The target is an arsenate reductase-like protein from Pseudomonadota.

Target sequence: MTAAEPVLYGISNCDTVRRARRELREAGVACRFHDFRKDGLDPDTLDRWLDAVGWEALLNRRGTTWRRLPADTRATVDASGARALMLAEPTLIKRPVIEHSGQVSVGWDETTATALGARR

Starting nanobody (VHH), numbered sequentially rather than by an antibody scheme: EVQLVESGGGLVQPGGSLRLSCAASGFPFDDYWMSWVRQAPGKGLEWIGRIEVDGDTEYNPSLKSLVTISRDNSKNTLYLQMNSLRAEDTATYYCARETDLPGAFDYWGQGTTVTVSS

This is the structural model for those sequences.
């Protein structure tokens, strides 16, 4: 058994997810992809991410889904509210979320890409 | 520069079949969701379906029995197979590249016209 391959979560047409998957593929690094729209989001999985990185790091405040929320909801969001929102609407989660060897990362940056072997 | 060029339109008899092509260039075609959209004369735009990067497809429920979308990433080409065509399928057919927002399109082809008539 080789080391477990990373699992990427997101939506395949998202710019950051496209970059991550292309870089991993070009580096010959196998990975699994979990599409929020097709495969859903298990509450236990979201709770692992929340425990690892916190709700503020995970919540996507830049997209149309966020901006369509009621202003009161956006102004008063807290940990329990963010969890409920992300379960109801996984597009509120920053992408990609990557699980590898018990570690959770959010987004695609040089540190993450190097750790996964996509960059030298 | 992004270019999408449709071809394969023309006159076809009712009950006939037709395969449209869309040649893509100027972007990494195999990383993008692509859609077909049509516009009948005097009507609004009607979404036909999409194909995702992994080949999964989604279709307008009213058209799903008539159409099949495929892609050949080695040729940077998107296809629309249409069968059992009827007069109401007369339209200009466009290929379009989807943005990060599902159902929003940033680049369109010029269109190819299909006329279904005896």
């Amino acid at each position: 058994m080789t080391a477990a391959e990373p699992v990427l979560y997101g939506i395949s047409n998202c710019d950051t997810v496209r970059r991550a998957r292309r870089e991993l593929r070009e580096a010959g690094v196998a990975c699994r992809f979990h599409d929020f729209r097709k495969d859903g989001l298990d509450p236990d999985t979201l709770d692992r991410w929340l425990d690892a990185v916190g709700w503020e790091a995970l919540l996507n405040r830049r997209g149309t889904t966020w901006r369509r929320l009621p202003a009161d909801t956006r102004a008063t969001v807290d940990a329990s509210g963010a969890r409920a929102l992300m379960l109801a609407e996984p597009t509120l989660i920053k992408r990609p979320v990557i699980e590898h060897s018990g570690q959770v990362s959010v987004g695609w940056d040089e540190t993450t890409a190097t750790a996964l072997g996509a960059r030298r | 520069e992004v270019q999408l060029v449709e071809s394969g339109g023309g006159l076809v008899q009712p009950g006939g079949s037709l395969r449209l092509s869309c040649a893509a260039s100027g972007f990494p075609f195999d990383d993008y969701w692509m859609s077909w959209v049509r516009q009948a004369p005097g009507k609004g735009l009607e979404w036909i379906g999409r194909i995702e990067v992994d080949g999964d497809t989604e279709y307008n429920p009213s058209l799903k029995s008539l159409v099949t979308i495929s892609r050949d990433n080695s040729k940077n080409t998107l296809y629309l197979q249409m069968n059992s065509l009827r007069a109401e399928d007369t339209a200009t057919y466009y290929c379009a590249r989807e943005t990060d927002l599902p159902g929003a399109f940033d680049y369109w082809g010029q269109g190819t016209t299909v006329t279904v008539s005896s």

All structures and binding effects described here are computed predictions, not experimental measurements.

If the nanobody's Asp100→His edit is made, binding to the target is likely to be far poorer. Asp100, in the CDR3 loop, rests against the target's Cys14 and Asp15, whereas the histidine variant cannot be placed reliably on the target. Removing a negative charge beside Asp15 looks helpful on paper, but the acid may contribute more than that repulsion costs. The starting design is kept.

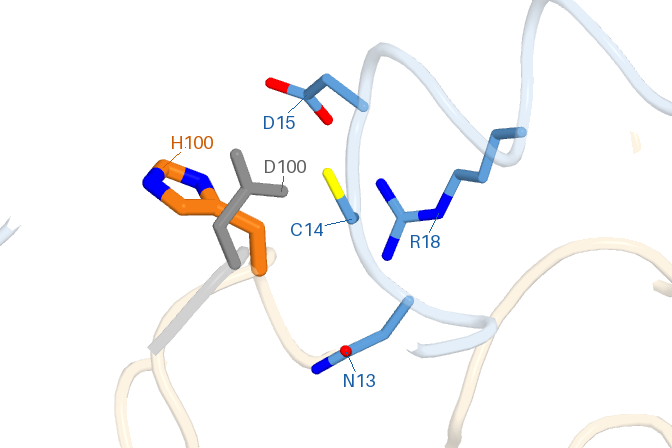
Asp100→His, with the old side chain in gray, the new one in orange, and target residues Asn13, Cys14, Asp15 and Arg18 in blue. Dashes in these pictures mark polar contacts in a single prediction; the text follows the consensus of the predictions, so the two can differ.

Variant Leu101→Asp is predicted to be affinity-lowering relative to the starting design. The binder's Leu101, also in CDR3, has no consistent partner on the target, and with aspartate the binding geometry becomes uncertain. No lost contact explains the result, and the edit is dropped.

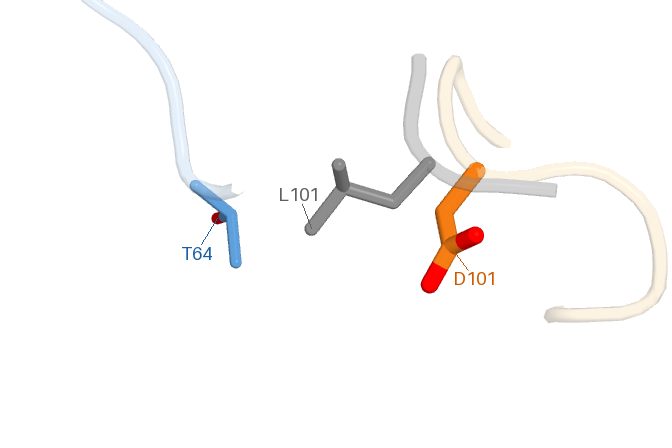
Leu101→Asp, shown with the target's Thr64.

After Glu52→Asp and Leu101→Glu together, the computed affinity is lower than that of the start. Glu52, in CDR2, forms salt bridges with the target's Arg37 and Lys38 while lying near its Asp35; Leu101 makes no lasting contact. The variant gives no dependable model of the complex. A shorter acid might reach the two basic residues less well, but the new charge in CDR3 could equally be responsible. Neither edit is kept.

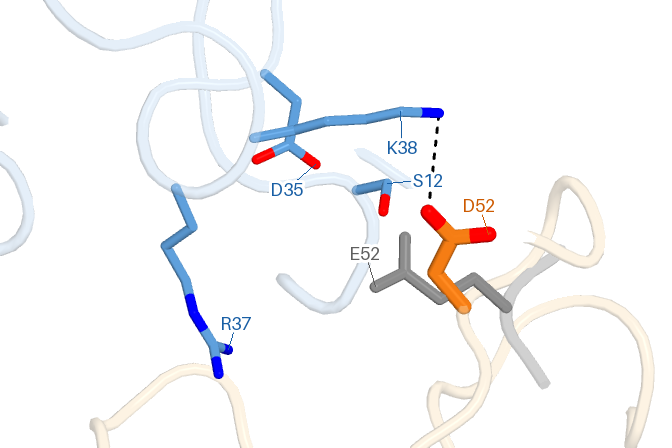
Glu52→Asp among the target's Ser12, Asp35, Arg37 and Lys38.

The predicted affinity of the variant carrying Glu52→Asn and Thr99→Ser falls sharply, so the start remains the best design so far. Asparagine lacks the charge that pairs Glu52 with the target's Arg37 and Lys38. In CDR3, Thr99 makes a backbone hydrogen bond to the target's Asn13, which serine could in principle preserve, though the variant's contacts are too uncertain to tell. The missing charge is a plausible cause, but the two edits cannot be separated.

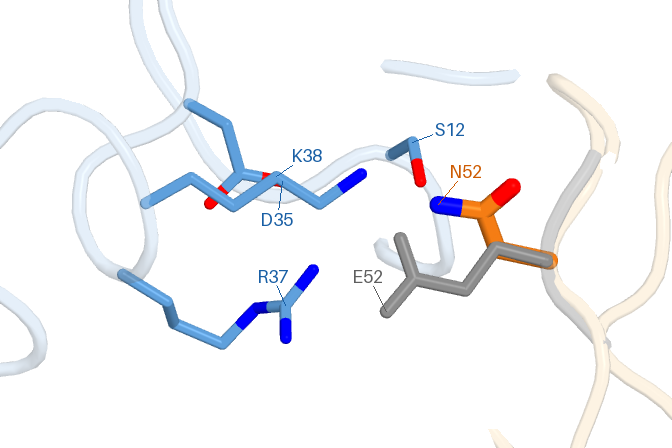
Glu52→Asn, laid onto the earlier design's pose, with the target's Ser12, Asp35, Arg37 and Lys38.

If Asp56→Pro is made in CDR2, binding is likely to be much weaker than that of the starting design. Asp56 forms a salt bridge with the target's Lys38, and no clear binding mode emerges with proline. Besides removing the charge, proline restricts the backbone and has no amide hydrogen to donate, so it may distort the loop that faces this lysine. Aspartate stays.

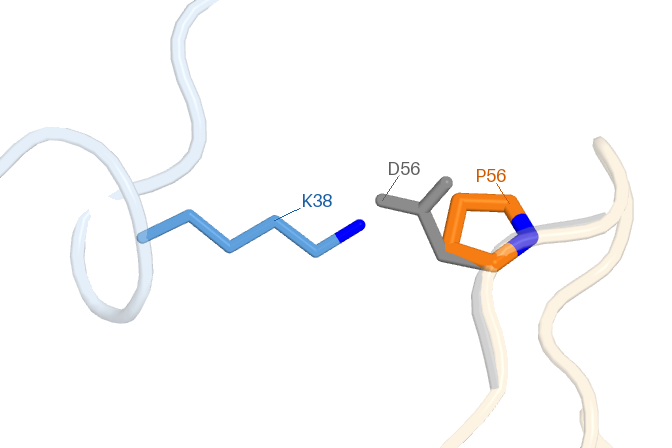
Asp56→Pro, superimposed on the earlier design's pose, beside the target's Lys38.

Variant Tyr32→Trp is modelled as affinity-enhancing and becomes the best design so far. In CDR1, both the old and the new ring lie against Arg18, on a helix of the target. The larger indole probably offers a broader surface to the arginine, whose flat, positively charged end suits aromatic faces. The binder's Glu98 also gains a backbone hydrogen bond to the target's Asn13, so some of the benefit may be indirect. Trp32 is carried forward.

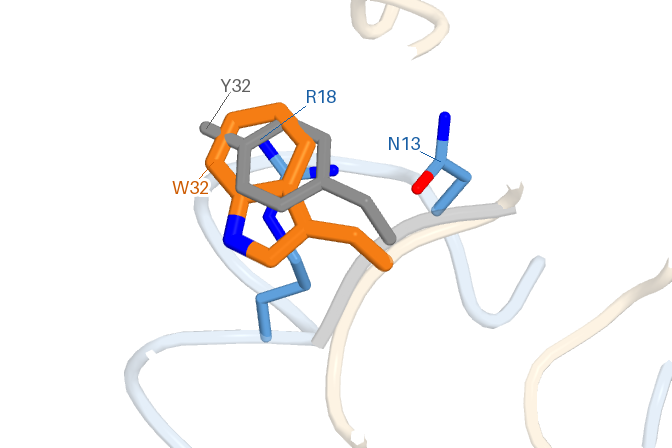
Tyr32→Trp with the target's Asn13 and Arg18.

After Asp31→Tyr and Asp100→Ala are added to the Trp32 design, the expected affinity is far lower. Asp31, in CDR1, touches the target's Arg18 and forms a salt bridge with its Arg25, while Asp100 sits against the target's Cys14. With both acids gone, the nanobody's position on the target is unresolved. Tyrosine cannot replace the salt bridge and alanine offers little contact surface, so either edit could contribute. Both are discarded.

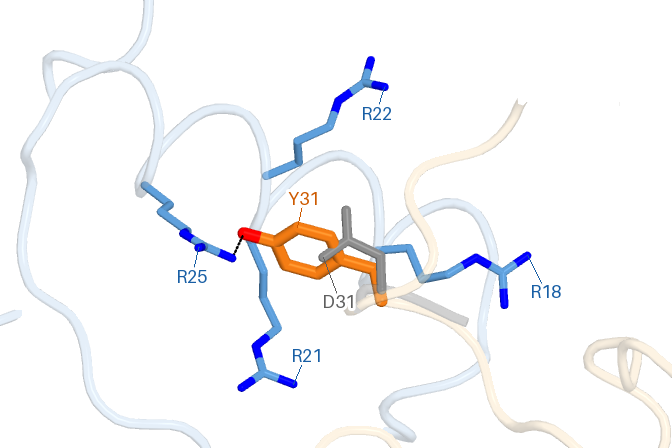
Asp31→Tyr with the target's Arg18, Arg21, Arg22 and Arg25.

The Asp54→Tyr variant's computed affinity drops far below that of the best design so far. Asp54 joins Glu52 and Asp56 in the cluster of CDR2 acids paired with the target's Lys38. The tyrosine variant yields no trustworthy set of contacts. A bulky neutral ring gives up the charge pairing and may also crowd the neighboring acids, and the edit is not retained.

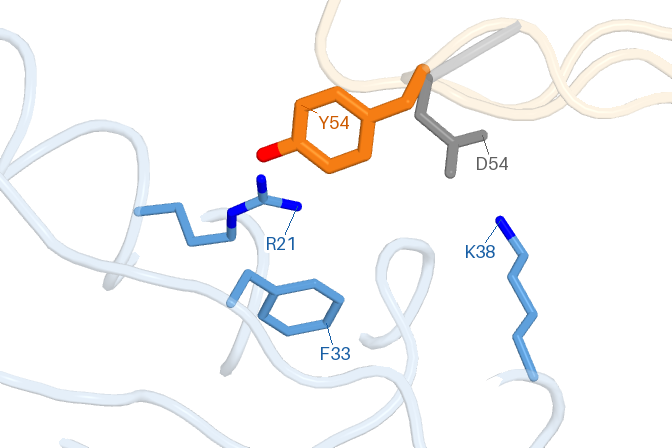
Asp54→Tyr, laid onto the earlier design's pose, with the target's Arg21, Phe33 and Lys38.

If Glu98→Lys is made in CDR3, binding is likely to be far poorer, so the Trp32 design stands. Glu98 meets the target through a backbone hydrogen bond to Asn13, and the lysine variant has no well-defined bound arrangement. A backbone contact alone does not explain why the side chain matters. Reversing the charge may unsettle the loop, or weaken the nanobody's attraction to an arginine-rich surface.

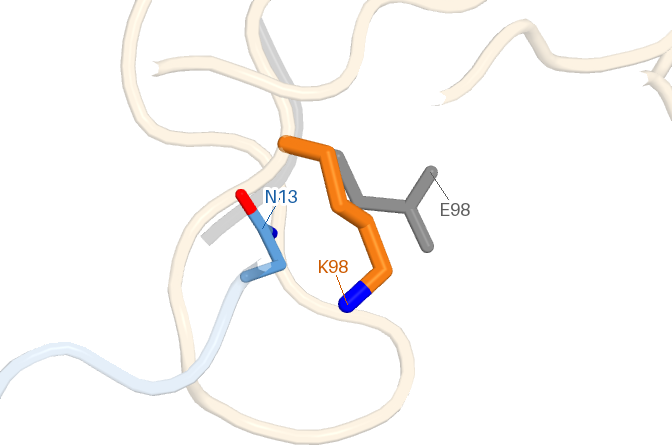
Glu98→Lys, superimposed on the earlier design's pose, with the target's Asn13.

Variant Asp100→Glu is predicted to enhance affinity, and Glu100 joins Trp32 in the best design so far. In the Trp32 design, Asp100 touches only the target's Cys14. Glutamate, longer by one methylene group, lies against both Cys14 and Asp15 and makes a hydrogen bond to the backbone of Asp15. The extra reach appears to bring the carboxylate to a backbone amide, a gain that seems to outweigh its closeness to the negative side chain of Asp15.

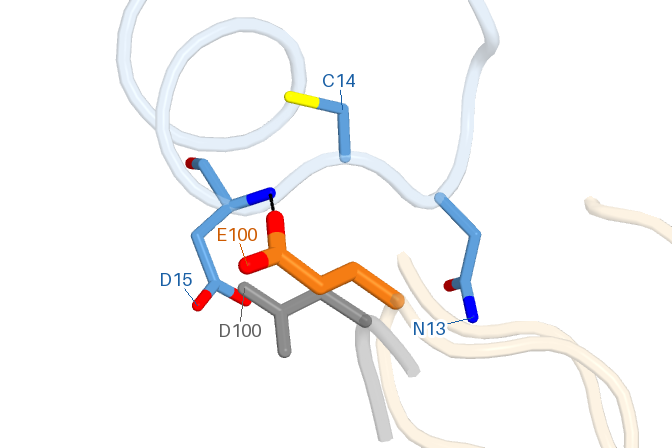
Asp100→Glu beside the target's Asn13, Cys14 and Asp15.

After Glu100→Asn, the modelled affinity is much lower. Asparagine still touches the target's Asp15 and forms a hydrogen bond with it, and the like-charge pairing disappears. However, the Cys14 contact and glutamate's bond to the Asp15 backbone are lost. As with histidine, relieving an apparent repulsion does not help, which suggests that the carboxylate itself is valuable here. Glu100 is retained.

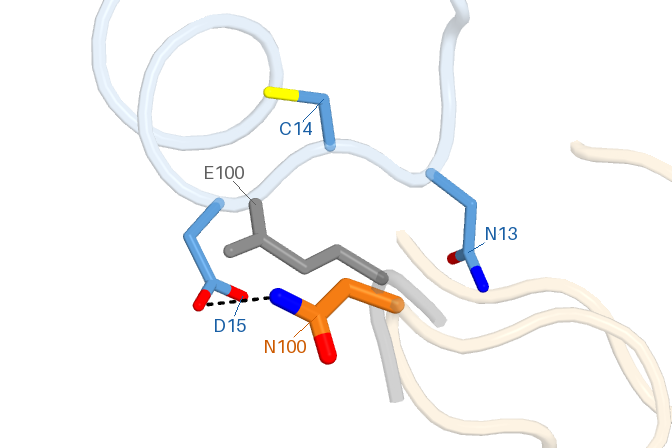
Glu100→Asn beside the target's Asn13, Cys14 and Asp15.

The predicted affinity of the variant with Asp30→Glu and Val53→Asp increases, and both edits enter the best design so far. In CDR1, Asp30 pairs with the target's Arg22, whereas Glu30 lies against its Arg25 and forms a salt bridge there. In CDR2, Val53 only grazes the target's Ser12 and Arg21, whereas Asp53 makes a hydrogen bond to the serine and a salt bridge with the arginine.

There are costs elsewhere: the binder's Asp31 loses a salt bridge with the target's Arg22, and its Trp33 loses both a contact with the target's Ile11 and a backbone hydrogen bond to Asn13. Engaging Arg21 is an attractive explanation for the net gain, but neither edit is tested alone, so the credit belongs to the pair.

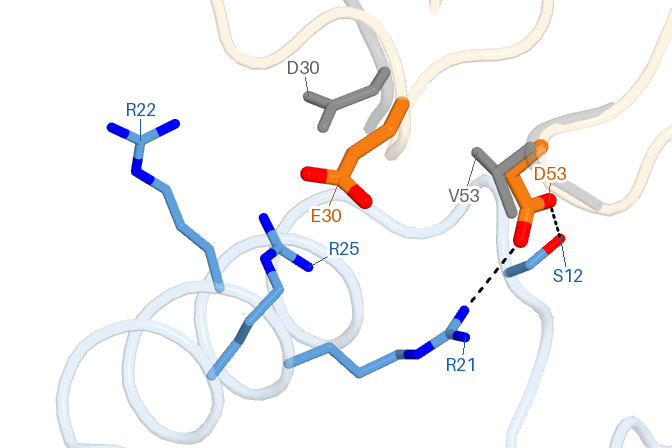
Val53→Asp and Asp30→Glu with the target's Ser12, Arg21, Arg22 and Arg25.

If Asp56→Thr is made in this design, binding is likely to be comparable. The salt bridge to the target's Lys38 gives way to a hydrogen bond and close contact with the same lysine, while the binder's Glu30 fits less snugly against the target's Arg25. With Glu52 and Asp54 still supplying charge, a small polar residue seems sufficient. This suggests that the earlier proline penalty involves more than lost charge. The best design so far keeps Asp56.

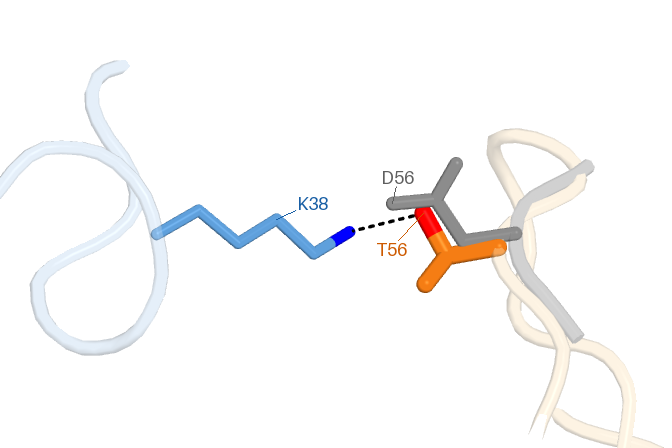
Asp56→Thr beside the target's Lys38.

Variant Glu100→Arg is computed to be strongly affinity-lowering and is set aside. Glu100 rests against the target's Asp15 and accepts a hydrogen bond from its backbone; with arginine, no reliable complex is obtained. One might expect arginine to pair with Asp15, but its side chain cannot accept that hydrogen bond, and it adds bulk and positive charge to a largely basic site.

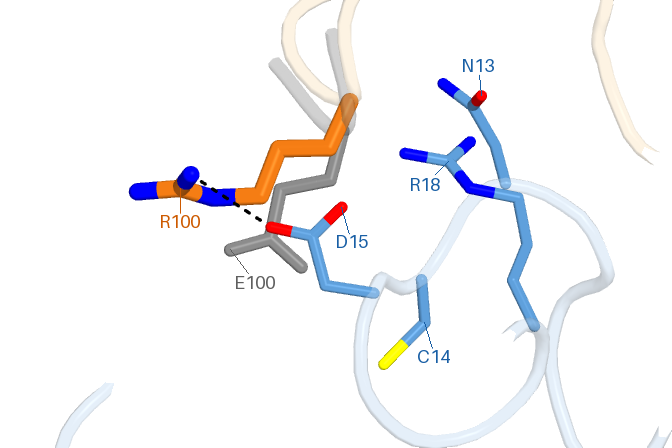
Glu100→Arg with the target's Asn13, Cys14, Asp15 and Arg18.

After Trp33→Leu and Glu52→Asp, the predicted affinity is far lower than that of the best design so far. Trp33, in CDR1, makes a hydrogen bond to the target's Ser12 and lies against its Asn13 and Arg37, while Glu52 pairs with the target's Arg37 and Lys38. The new contacts cannot be assigned with confidence. Leucine has neither a flat ring nor a side-chain donor, and aspartate has less reach, so both may loosen the hold around Arg37. Neither is adopted.

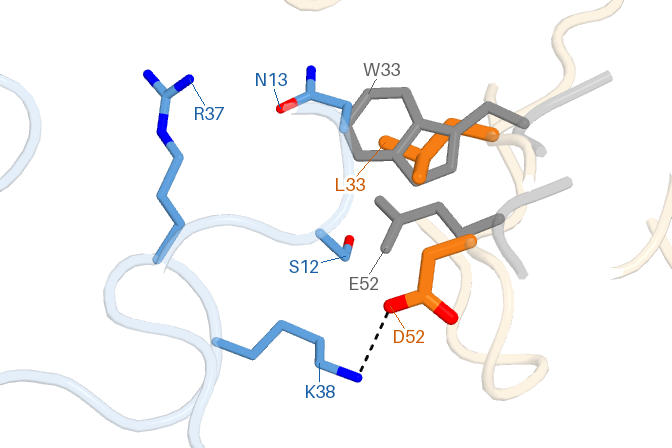
Trp33→Leu and Glu52→Asp with the target's Ser12, Asn13, Arg37 and Lys38.

The expected affinity of the variant with Glu30→Trp and Asp54→Trp decreases steeply, and both acids stay in the design. Glu30 and Asp54 form salt bridges with the target's Arg25 and Lys38, respectively, and with two tryptophans the nanobody finds no settled placement. Although an indole suits position 32, it apparently cannot stand in for both charge pairs. The share of each edit is unknown.

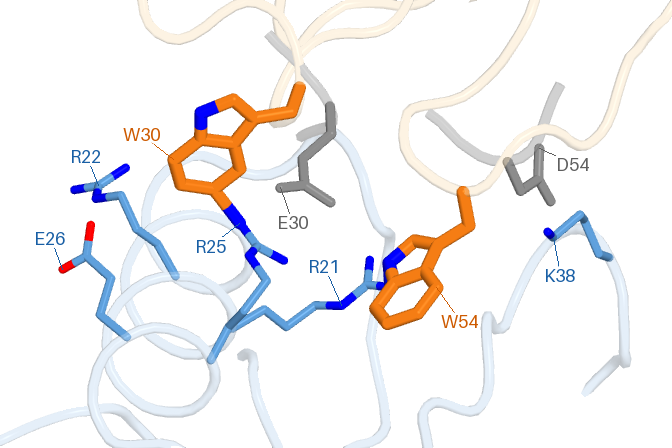
Glu30→Trp and Asp54→Trp with the target's Arg21, Arg22, Arg25, Glu26 and Lys38.

If Pro28→Tyr and Trp33→His are made together in CDR1, binding is likely to be much poorer, and the pair is not carried forward. Pro28 touches the target's Arg22; tyrosine keeps that contact, extends to Arg25 and Glu26, and makes a hydrogen bond to Glu26. His33 preserves tryptophan's hydrogen bond to the target's Ser12 and its contact with Asn13, but no longer reaches Arg37. Losing the large ring against Arg37 may be costly, as may losing proline's rigidity. Added contacts alone do not ensure a better prediction.

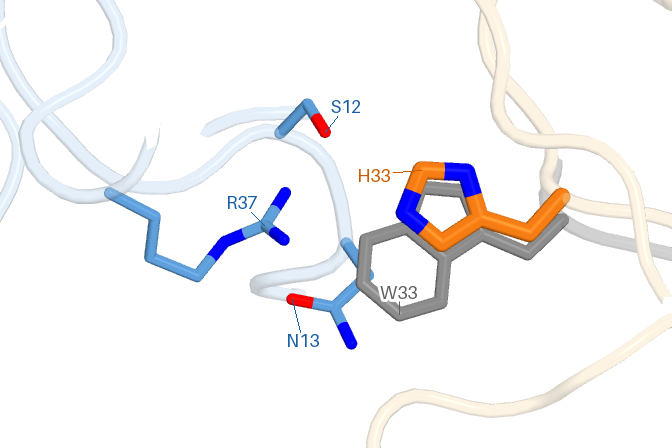
Trp33→His with the target's Ser12, Asn13 and Arg37.

The best design overall carries Asp30→Glu, Tyr32→Trp, Val53→Asp and Asp100→Glu. It is predicted to bind far better than the start, and its interface is modelled with confidence.

Final sequence: EVQLVESGGGLVQPGGSLRLSCAASGFPFEDWWMSWVRQAPGKGLEWIGRIEDDGDTEYNPSLKSLVTISRDNSKNTLYLQMNSLRAEDTATYYCARETELPGAFDYWGQGTTVTVSS

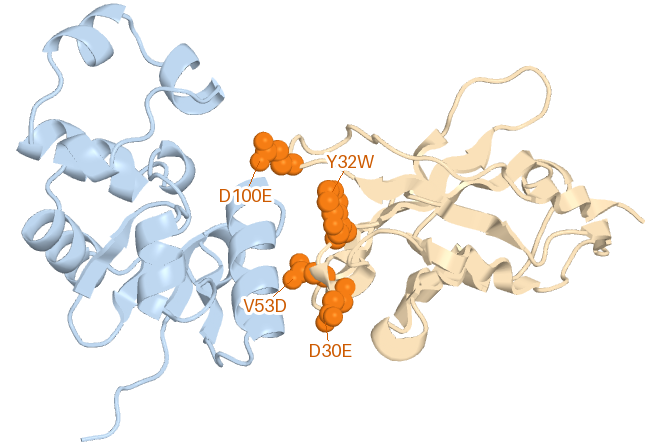
The final complex, with the target in pale blue, the binder in pale orange, and the side chains that differ from the start as orange spheres.

For this target, the predictions favor an acidic binding surface built around two large aromatic residues. In CDR1, Trp32 lies against the target's Arg18, and Trp33 spans its Ser12, Asn13 and Arg37. The binder's Glu30 and Asp31 pair with the target's Arg25, while Pro28 touches its Arg22. In CDR2, Glu52, Asp53 and Asp54 supply acids for the target's Arg21, Arg37 and Lys38, and position 56 accepts either aspartate or threonine. In CDR3, Thr99 makes a backbone hydrogen bond to the target's Asn13, and position 100 does best with glutamate, which reaches the backbone of the target's Asp15.

The predictions disfavor a positive charge at binder position 98 or 100, the neutral replacements tried at 100, proline at 56, a bulky ring at 54 and an acid in place of Leu101. Shrinking Trp33 and shortening or neutralizing Glu52 also look unfavorable, although that evidence comes only from paired edits.